Engineer: The target is the tRNA threonylcarbamoyladenosine biosynthesis protein TsaE, from Bacillota.

Target sequence: MDIVTQSEQETINLGMVIGSALHSGDVLALHGDLGAGKTHFVQGIARGMGIDANVVSPTFTILNFYEHDIPLQHFDFYRLEEEYELDDLGFDDYITSGVTVIEWSEKFSDRLPDDALHITIKKTSLTGRVFQFQFIGDRWLQVEKEVQKYAISH

Starting minibinder: QESRRERRRRLYERIYRRLQPAYERAERNLRDSPDDPELPPKYEEKLRIYREIKERLLEALEELR

Computed backbone of the complex, before any changes:
Amino acid sequence: MDIVTQSEQETINLGMVIGSALHSGDVLALHGDLGAGKTHFVQGIARGMGIDANVVSPTFTILNFYEHDIPLQHFDFYRLEEEYELDDLGFDDYITSGVTVIEWSEKFSDRLPDDALHITIKKTSLTGRVFQFQFIGDRWLQVEKEVQKYAISH
Amino acid sequence: QESRRERRRRLYERIYRRLQPAYERAERNLRDSPDDPELPPKYEEKLRIYREIKERLLEALEELR
Repeated sequence: MDIVTQSEQETINLGMVIGSALHSGDVLALHGDLGAGKTHFVQGIARGMGIDANVVSPTFTILNFYEHDIPLQHFDFYRLEEEYELDDLGFDDYITSGVTVIEWSEKFSDRLPDDALHITIKKTSLTGRVFQFQFIGDRWLQVEKEVQKYAISH
Repeated sequence: QESRRERRRRLYERIYRRLQPAYERAERNLRDSPDDPELPPKYEEKLRIYREIKERLLEALEELR
């Protein structure tokens, strides 16, 4: 399923729609180049979850987590060198107890649940983006419904 | 029946107990690094990352008191 956004605000709004439908234990894998809008999208997700915090890129911190009733954990695997570093960080414990968003998950793709939501973000212009969703399994039915509603009205 | 706050506190305590020996291992590796100019910066970056996560875990644990 492909969704088009034409601005940063539309990207944030799409994130908000998705964030409102997420549950504890949900894992999202974000794919896309630098500058694709991943951080703005995660800001939308956080707002949709009711988290009132500024989201910043985890590229150099590896993990940014945002405490809330359902916490948000934002990973970037790019700078990890070895898979055991995920064990050191407690990765498996995080993914069972909050919403987890992972950038560069390709680096250790075997660590993701089989039913993780894969979202690819492609630049089409300075402000335009295409979001490609891969829904696997039944856990994403509510999210898919909300994304479809967004697509009809945009 | 364990409350949501208690589960999160136990989670963060468990992660902290795992991260502390990893941090100490990185300290030893930095101290014992061979004369290779690439190894000390790698361990220094790992220490920075682990220290920041440890500090955030302690802050979260304080908030969950």

Analyst: Every structure and binding outcome here is a computed prediction rather than a measurement.

Engineer: With the starting design as the baseline, is binding lost with L11→K and Y50→K?

Analyst: Yes, predicted binding declines sharply. In the baseline, L11 on binder helix 1 rests against target D93, while Y50 on helix 2 lies against target D88 and L89 and hydrogen-bonds to D88. The candidate cannot be placed reliably on the target. Lysine may suit the acidic surroundings in charge yet fail to replace that packing.

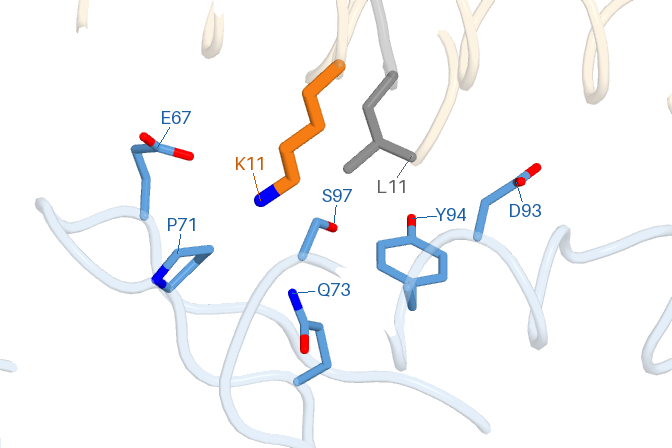
L11→K overlaid on the baseline pose, with the old side chain gray, the new one orange and target residues, including D93, Y94 and S97, blue. In every panel, a dashed line is a polar contact in that particular model; a bond that most other predictions lack is treated as absent in the text.

Engineer: Is the set L11→G, Y12→A, R25→Y and K46→R an upgrade?

Analyst: No, it's a large predicted downgrade. Binder Y12 normally contacts target F65 and E67, while binder R25 and K46 form salt bridges with target D88 and E85, respectively. No dependable complex emerges. Stripping two neighboring side chains and removing a charge plausibly undermines helix 1, but the effects cannot be separated.

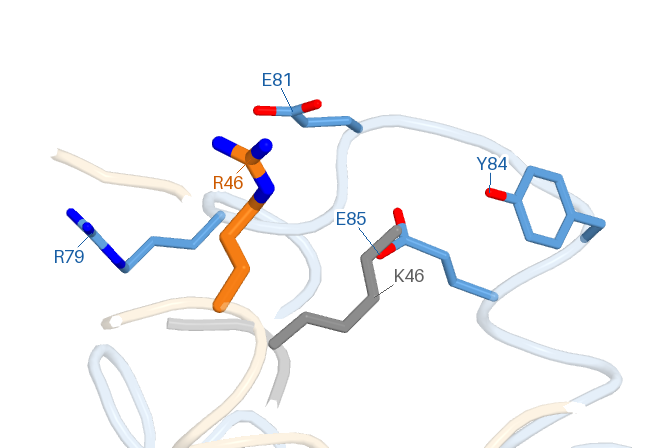
K46→R overlaid on the baseline pose, near target E81, Y84 and E85.

Engineer: Rate A22→P with L57→M: helps, hurts, or neutral?

Analyst: It hurts predicted binding. Binder A22 sits against target D88, and binder L57 against target F65. Their replacements' contacts are uncertain. Proline could distort helix 1, and flexible methionine on helix 2 may fit the aromatic ring less snugly.

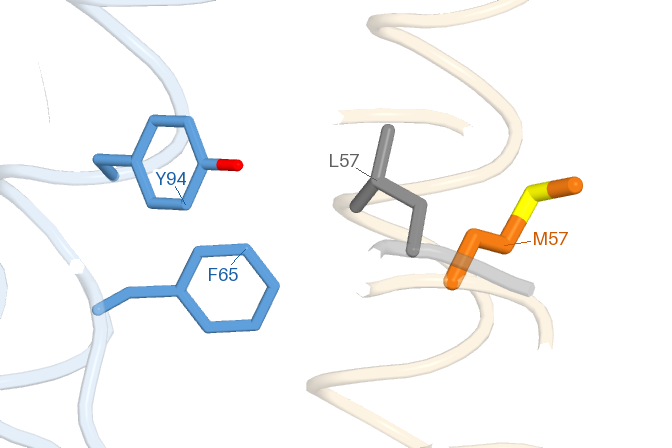
L57→M overlaid on the baseline pose, near target F65 and Y94.

Engineer: R8→Q with R18→M: keep or toss?

Analyst: Toss; modelled binding worsens greatly. On helix 1, R8 pairs with target E67 and leans on P71, while binder R18 hydrogen-bonds to the backbone of target D87. The candidate has no convincing placement, perhaps because it gives up two positive charges facing an acidic surface.

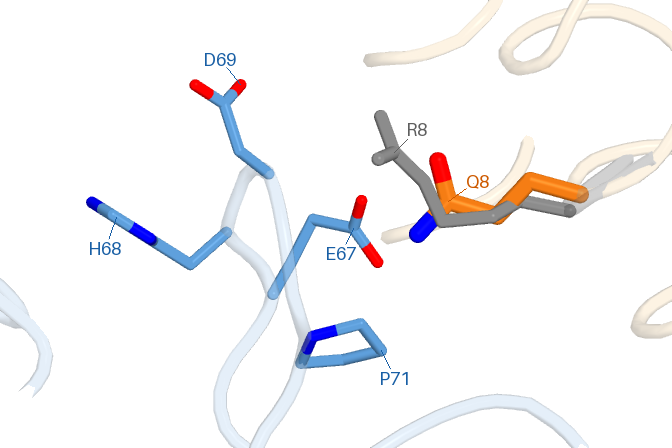
R8→Q overlaid on the baseline pose, near target E67, D69 and P71.

Engineer: Would A22→W with I53→Y make it bind any differently?

Analyst: Yes, it is expected to bind much more weakly. Binder A22 already touches target D88, and I53 on helix 2 grazes target T61, L63 and L89. Two large rings may not fit there, though the new arrangement is too uncertain to confirm crowding.

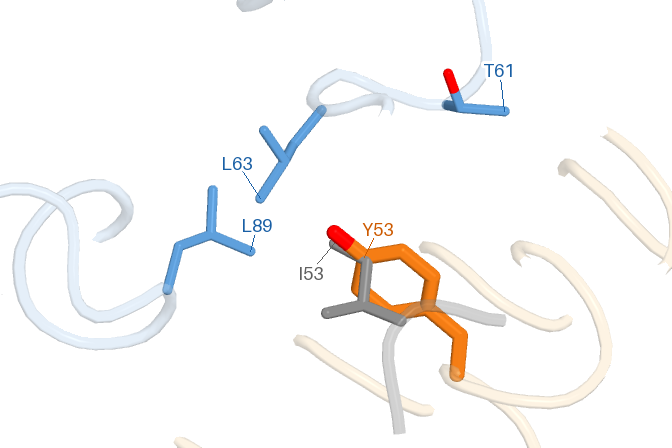
I53→Y near target T61, L63 and L89.

Engineer: Does the candidate with L11→R and L19→V bind less or more avidly?

Analyst: More avidly, by prediction, so it becomes the baseline. Where leucine simply rests on target D93, binder R11 hydrogen-bonds to that residue's backbone and to target S97. Further along helix 1, V19 settles against target L89, which the old leucine only brushes. These gains apparently outweigh hydrogen bonds lost from binder Y50 and R56, but neither substitution earns sole credit.

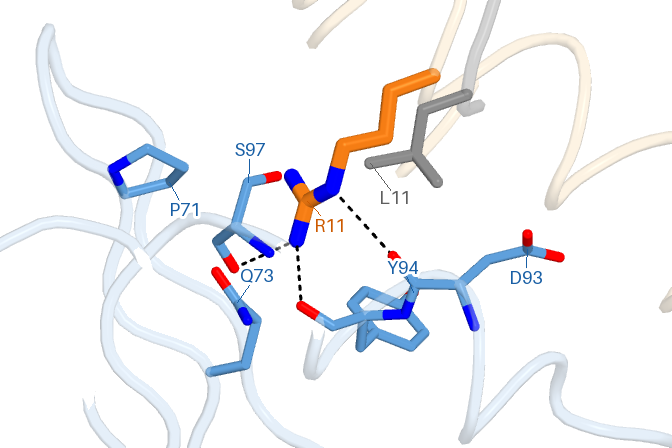
L11→R near target D93, Y94 and S97.

Engineer: Is binding lost with R18→H and R25→E?

Analyst: Yes, computed binding falls steeply. In this baseline, binder R18 and R25 form salt bridges with target D93 and D88. The new contacts are unresolved, but histidine is shorter and mostly neutral, and glutamate would probably repel target D88.

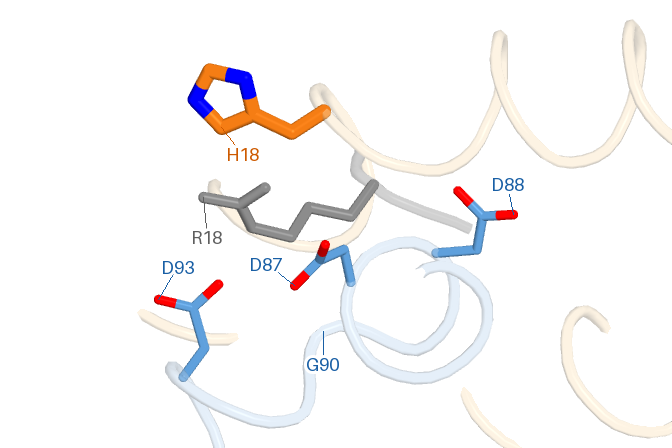
R18→H overlaid on the baseline pose, near target D87, D88 and D93.

Engineer: Is R4→A with R25→P an upgrade?

Analyst: No, it's a severe predicted downgrade. Binder R4 only skims target D69, whereas binder R25 pairs with target D88. Without a trustworthy complex, the likelier suspect is proline, which removes that charge and may disrupt helix 1.

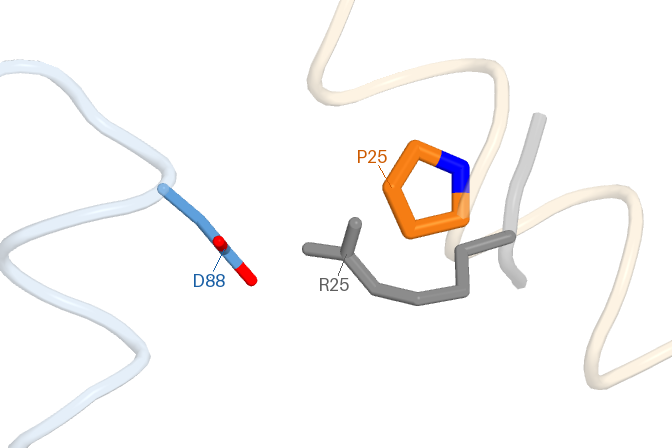
R25→P near target D88.

Engineer: How do S3→T, R18→H, K46→Q and I53→V rate together?

Analyst: They hurt modelled binding badly. Binder S3 has no lasting contact, but R18 pairs with target D93, binder K46 hydrogen-bonds to target Y84, and binder I53 meets target L63. The candidate's placement is unclear. R18→H now appears in two poor candidates, which suggests a cost without isolating it.

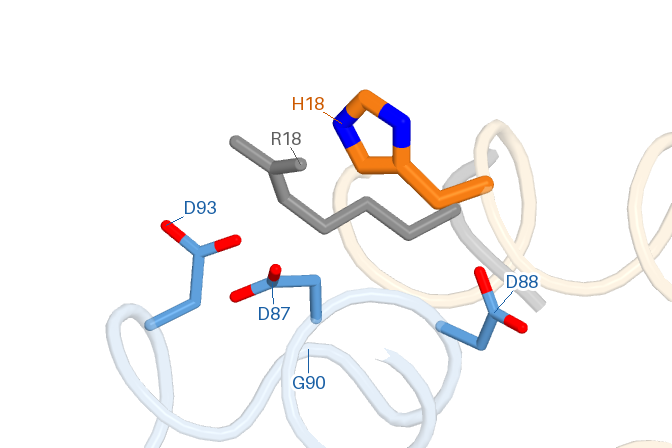
R18→H overlaid on the baseline pose, near target D87, G90 and D93.

Engineer: R11→F with P21→A: keep or toss?

Analyst: Keep; predicted binding improves greatly, making this the baseline. Binder F11 trades arginine's hydrogen bonds for packing across target D93, Y94 and S97. Binder R4 gains a salt bridge to target E67 and bonds to the neighboring backbone, while binder V19 loses its contact with target L89. Binder position 21 has no consistent contact either way, but removing proline may steady helix 1, so the gain need not come from phenylalanine.

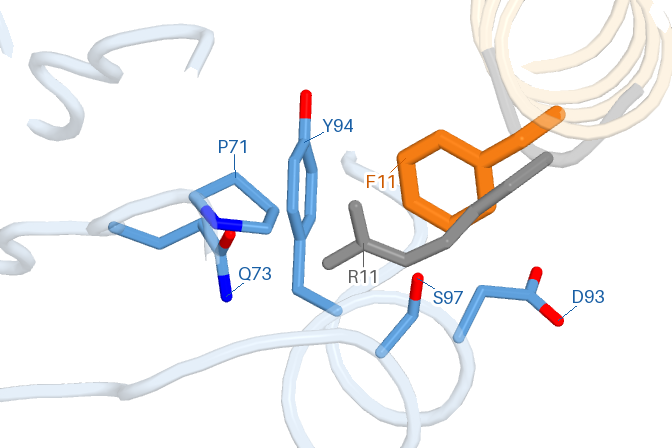
R11→F near target D93, Y94 and S97.

Engineer: Would F11→R, E45→R, K46→Q and R56→Q make it bind any differently?

Analyst: Yes, more strongly in the prediction, and all four enter the baseline. Replacing the ring, binder R11 hydrogen-bonds to target Q73 and S97 and the backbones of D93, Y94 and S97. On helix 2, E45→R exchanges a salt bridge with target R79 for bridges to E81 and E85. K46→Q swaps a bridge to target E85 for hydrogen bonds with Y84 and E85. R56→Q retains contact with target F65 and adds bonds to the backbones of L63 and F65. Better polar matching probably contributes, though each share is unknown.

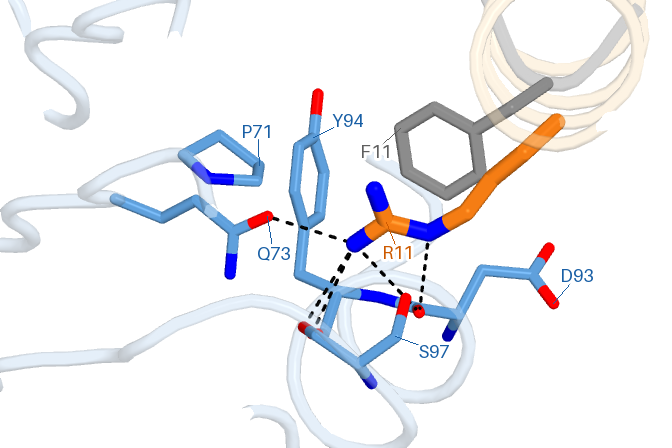
F11→R near target Q73, D93, Y94 and S97.

Engineer: With P41→A and E52→D, does it bind less or more avidly?

Analyst: About equally avidly, as modelled, so the baseline stays. On helix 2, neither residue at position 41 engages the target steadily. Binder E52 lies against target T61, whereas the shorter aspartate only grazes T61 and L63. That loss may be minor, or offset by binder A60 meeting target E67.

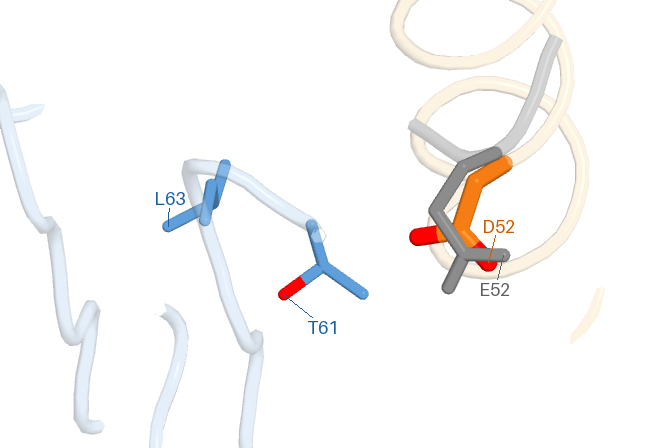
E52→D near target T61 and L63.

Engineer: Is binding lost with I15→Q and E52→D?

Analyst: No, it's predicted to be preserved, and the baseline stands. I15 on helix 1 covers target D93 and Y94; glutamine still touches Y94 and hydrogen-bonds to D93. That may compensate for bonds lost from binder R11 and the looser contact at binder D52.

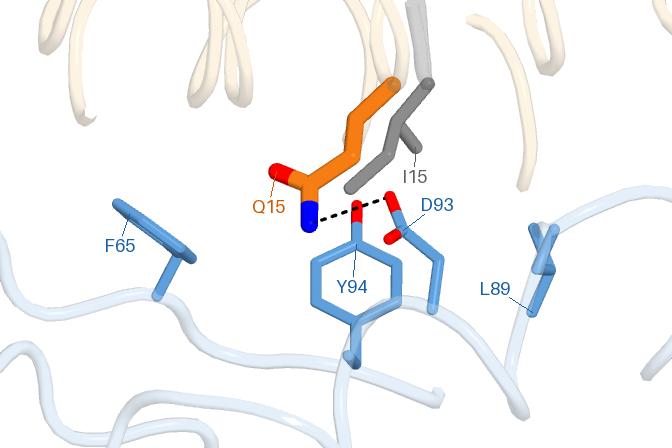
I15→Q near target D93 and Y94.

Engineer: Is R4→D with A60→E an upgrade?

Analyst: No, it's a major computed downgrade. Binder position 4 loses its salt bridge with target D69, as does binder R8. On helix 2, E60 keeps alanine's contact with target F65 but brings a negative charge close to target E67. Both substitutions likely sit poorly beside this acidic loop.

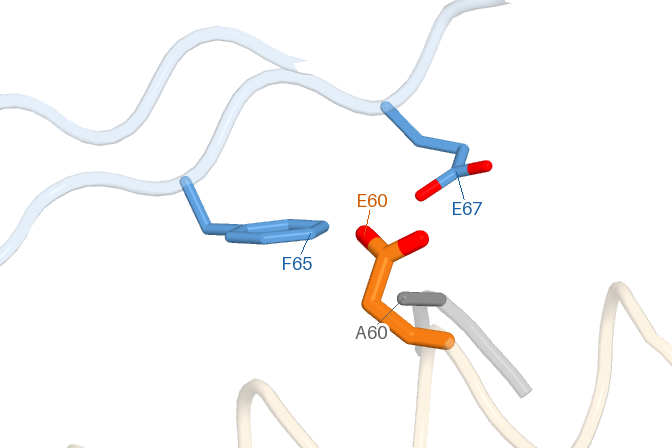
A60→E near target F65 and E67.

Engineer: Rate Y12→S with K42→R: helps, hurts, or neutral?

Analyst: Neutral for predicted binding, so neither is carried forward. Binder S12 gives up tyrosine's packing and its hydrogen bond to target E67, scarcely reaching F65. On helix 2, R42 preserves lysine's salt bridge with target E82. The contacts don't readily explain why losing the ring costs so little.

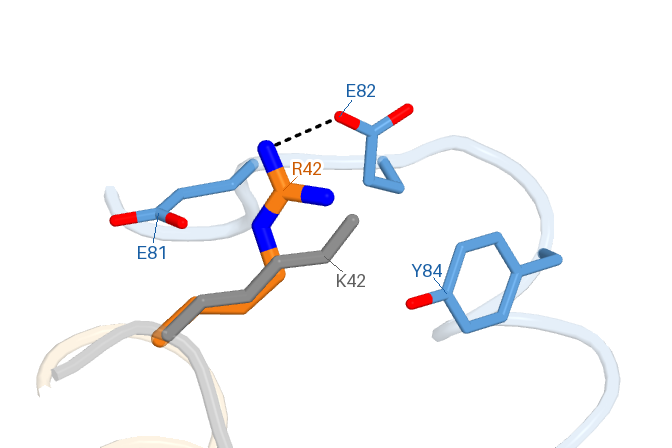
K42→R near target E81, E82 and Y84.

Engineer: R45→S with E52→D: keep or toss?

Analyst: Toss; expected binding worsens. Binder S45 loses arginine's bridges to target E81 and E85, and binder D52 again loosens contact with target T61. Since E52→D appears in two neutral candidates, the missing arginine is the likelier cause.

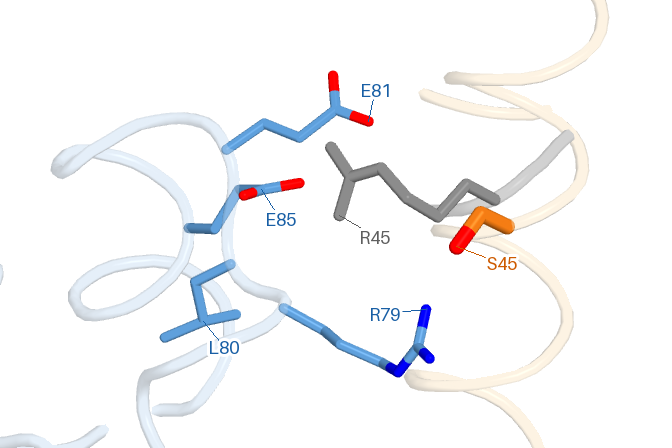
R45→S near target R79, E81 and E85.

Engineer: Would R4→Y, Y12→H, K42→R and Q46→F change how it binds?

Analyst: Yes, it is predicted to bind far more weakly. Binder Y4 trades a salt bridge with target D69 for packing and a backbone bond, and binder R8 loses its bridge there too. Binder F46 touches target Y84 and E85 without glutamine's hydrogen bonds. Binder H12 still bonds to target E67, and binder R42 adds a bridge to target E81, so the polar losses look more suspect.

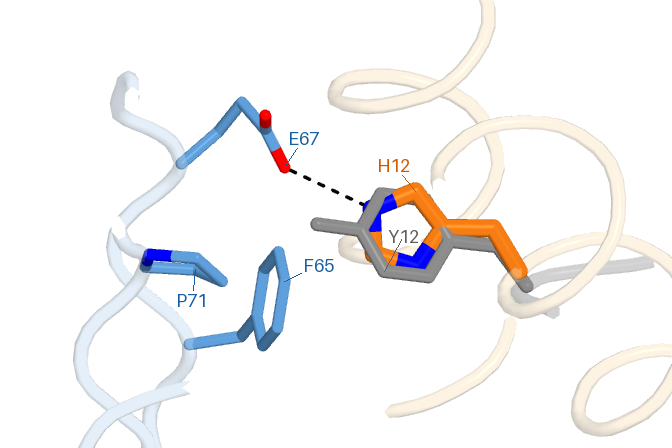
Y12→H near target F65, E67 and P71.

Engineer: With Y12→R and Q46→I, does it bind less or more avidly?

Analyst: Much less avidly, as computed. Binder R12 stays against target F65 and replaces the hydrogen bond to E67 with a salt bridge, but binder R8 loses contacts with target D69 and P71. Binder I46 hardly reaches target Y84 and E85. Losing glutamine's hydrogen bonds may again matter, as may disturbing binder R8.

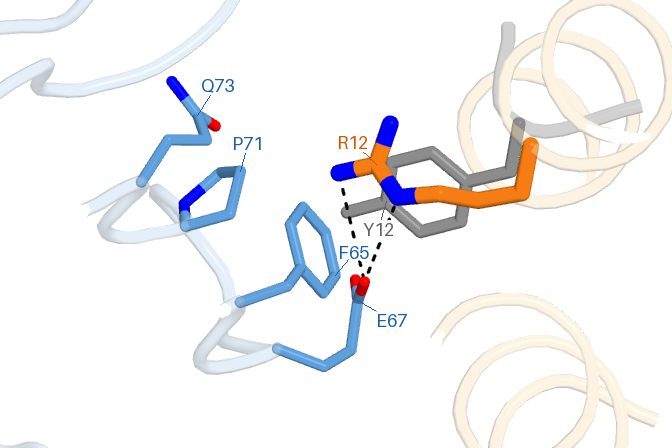
Y12→R near target F65, E67 and P71.

Engineer: Is binding lost with R18→K and L57→W?

Analyst: Yes, modelled binding declines. R18→K exchanges a backbone bond to target D87 for a salt bridge with D93. Binder L57 merely brushes target Y94, whereas tryptophan hydrogen-bonds to it and covers target L63, F65 and Y94. Losses elsewhere, including binder R4's bridge to target D69, may outweigh these gains.

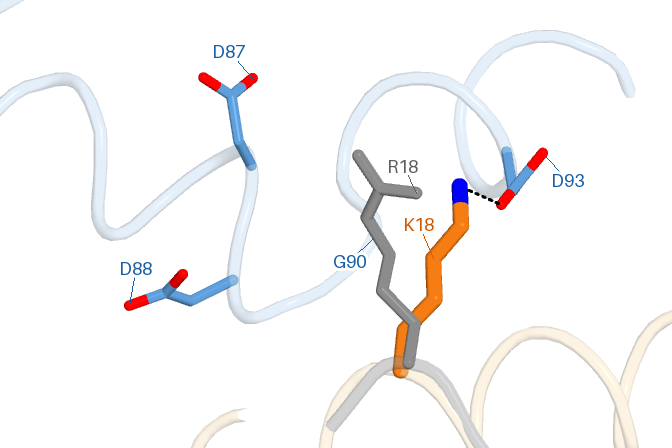
R18→K near target D87, G90 and D93.

Engineer: Which design comes out best overall?

Analyst: The one carrying L11→R, L19→V, P21→A, E45→R, K46→Q and R56→Q. Its interface is confidently modelled, and its predicted binding is far better than the starting design's.

Final sequence: QESRRERRRRRYERIYRRVQAAYERAERNLRDSPDDPELPPKYERQLRIYREIKEQLLEALEELR

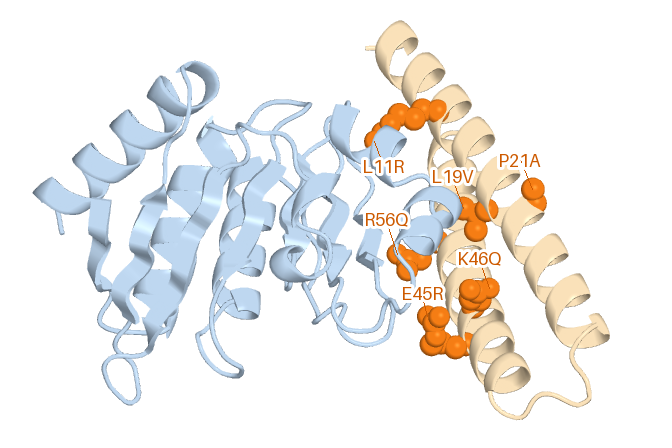
The final complex, with the target pale blue, the binder pale orange and side chains that differ from the start as orange spheres.

Engineer: What does this target want from a binder?

Analyst: The predictions favor positive side chains facing its acidic patches. On helix 1, R4 and R8 meet the target's E67–D69 loop, binder R14 meets target D93, and binder R18 and R25 reach the target's D87 backbone and D88. On helix 2, K42 and R45 cover target E81, E82 and E85.

They also favor hydrogen-bonding side chains at binder positions 11, 46 and 56, although phenylalanine is accommodated at 11. Binder I15, V19, I49, Y50 and I53 supply packing against target I62, L63, L89 and Y94, and alanine at binder position 21 may support the helix. Binder positions 12, 15 and 52 tolerate some changes.

Because the substitutions come in groups, the cautions are inferences. The predictions disfavor acids at binder positions 4, 25 and 60, proline within helix 1, large rings at 22 and 53, nonpolar residues at 46, and replacing R18 or R45 with shorter side chains.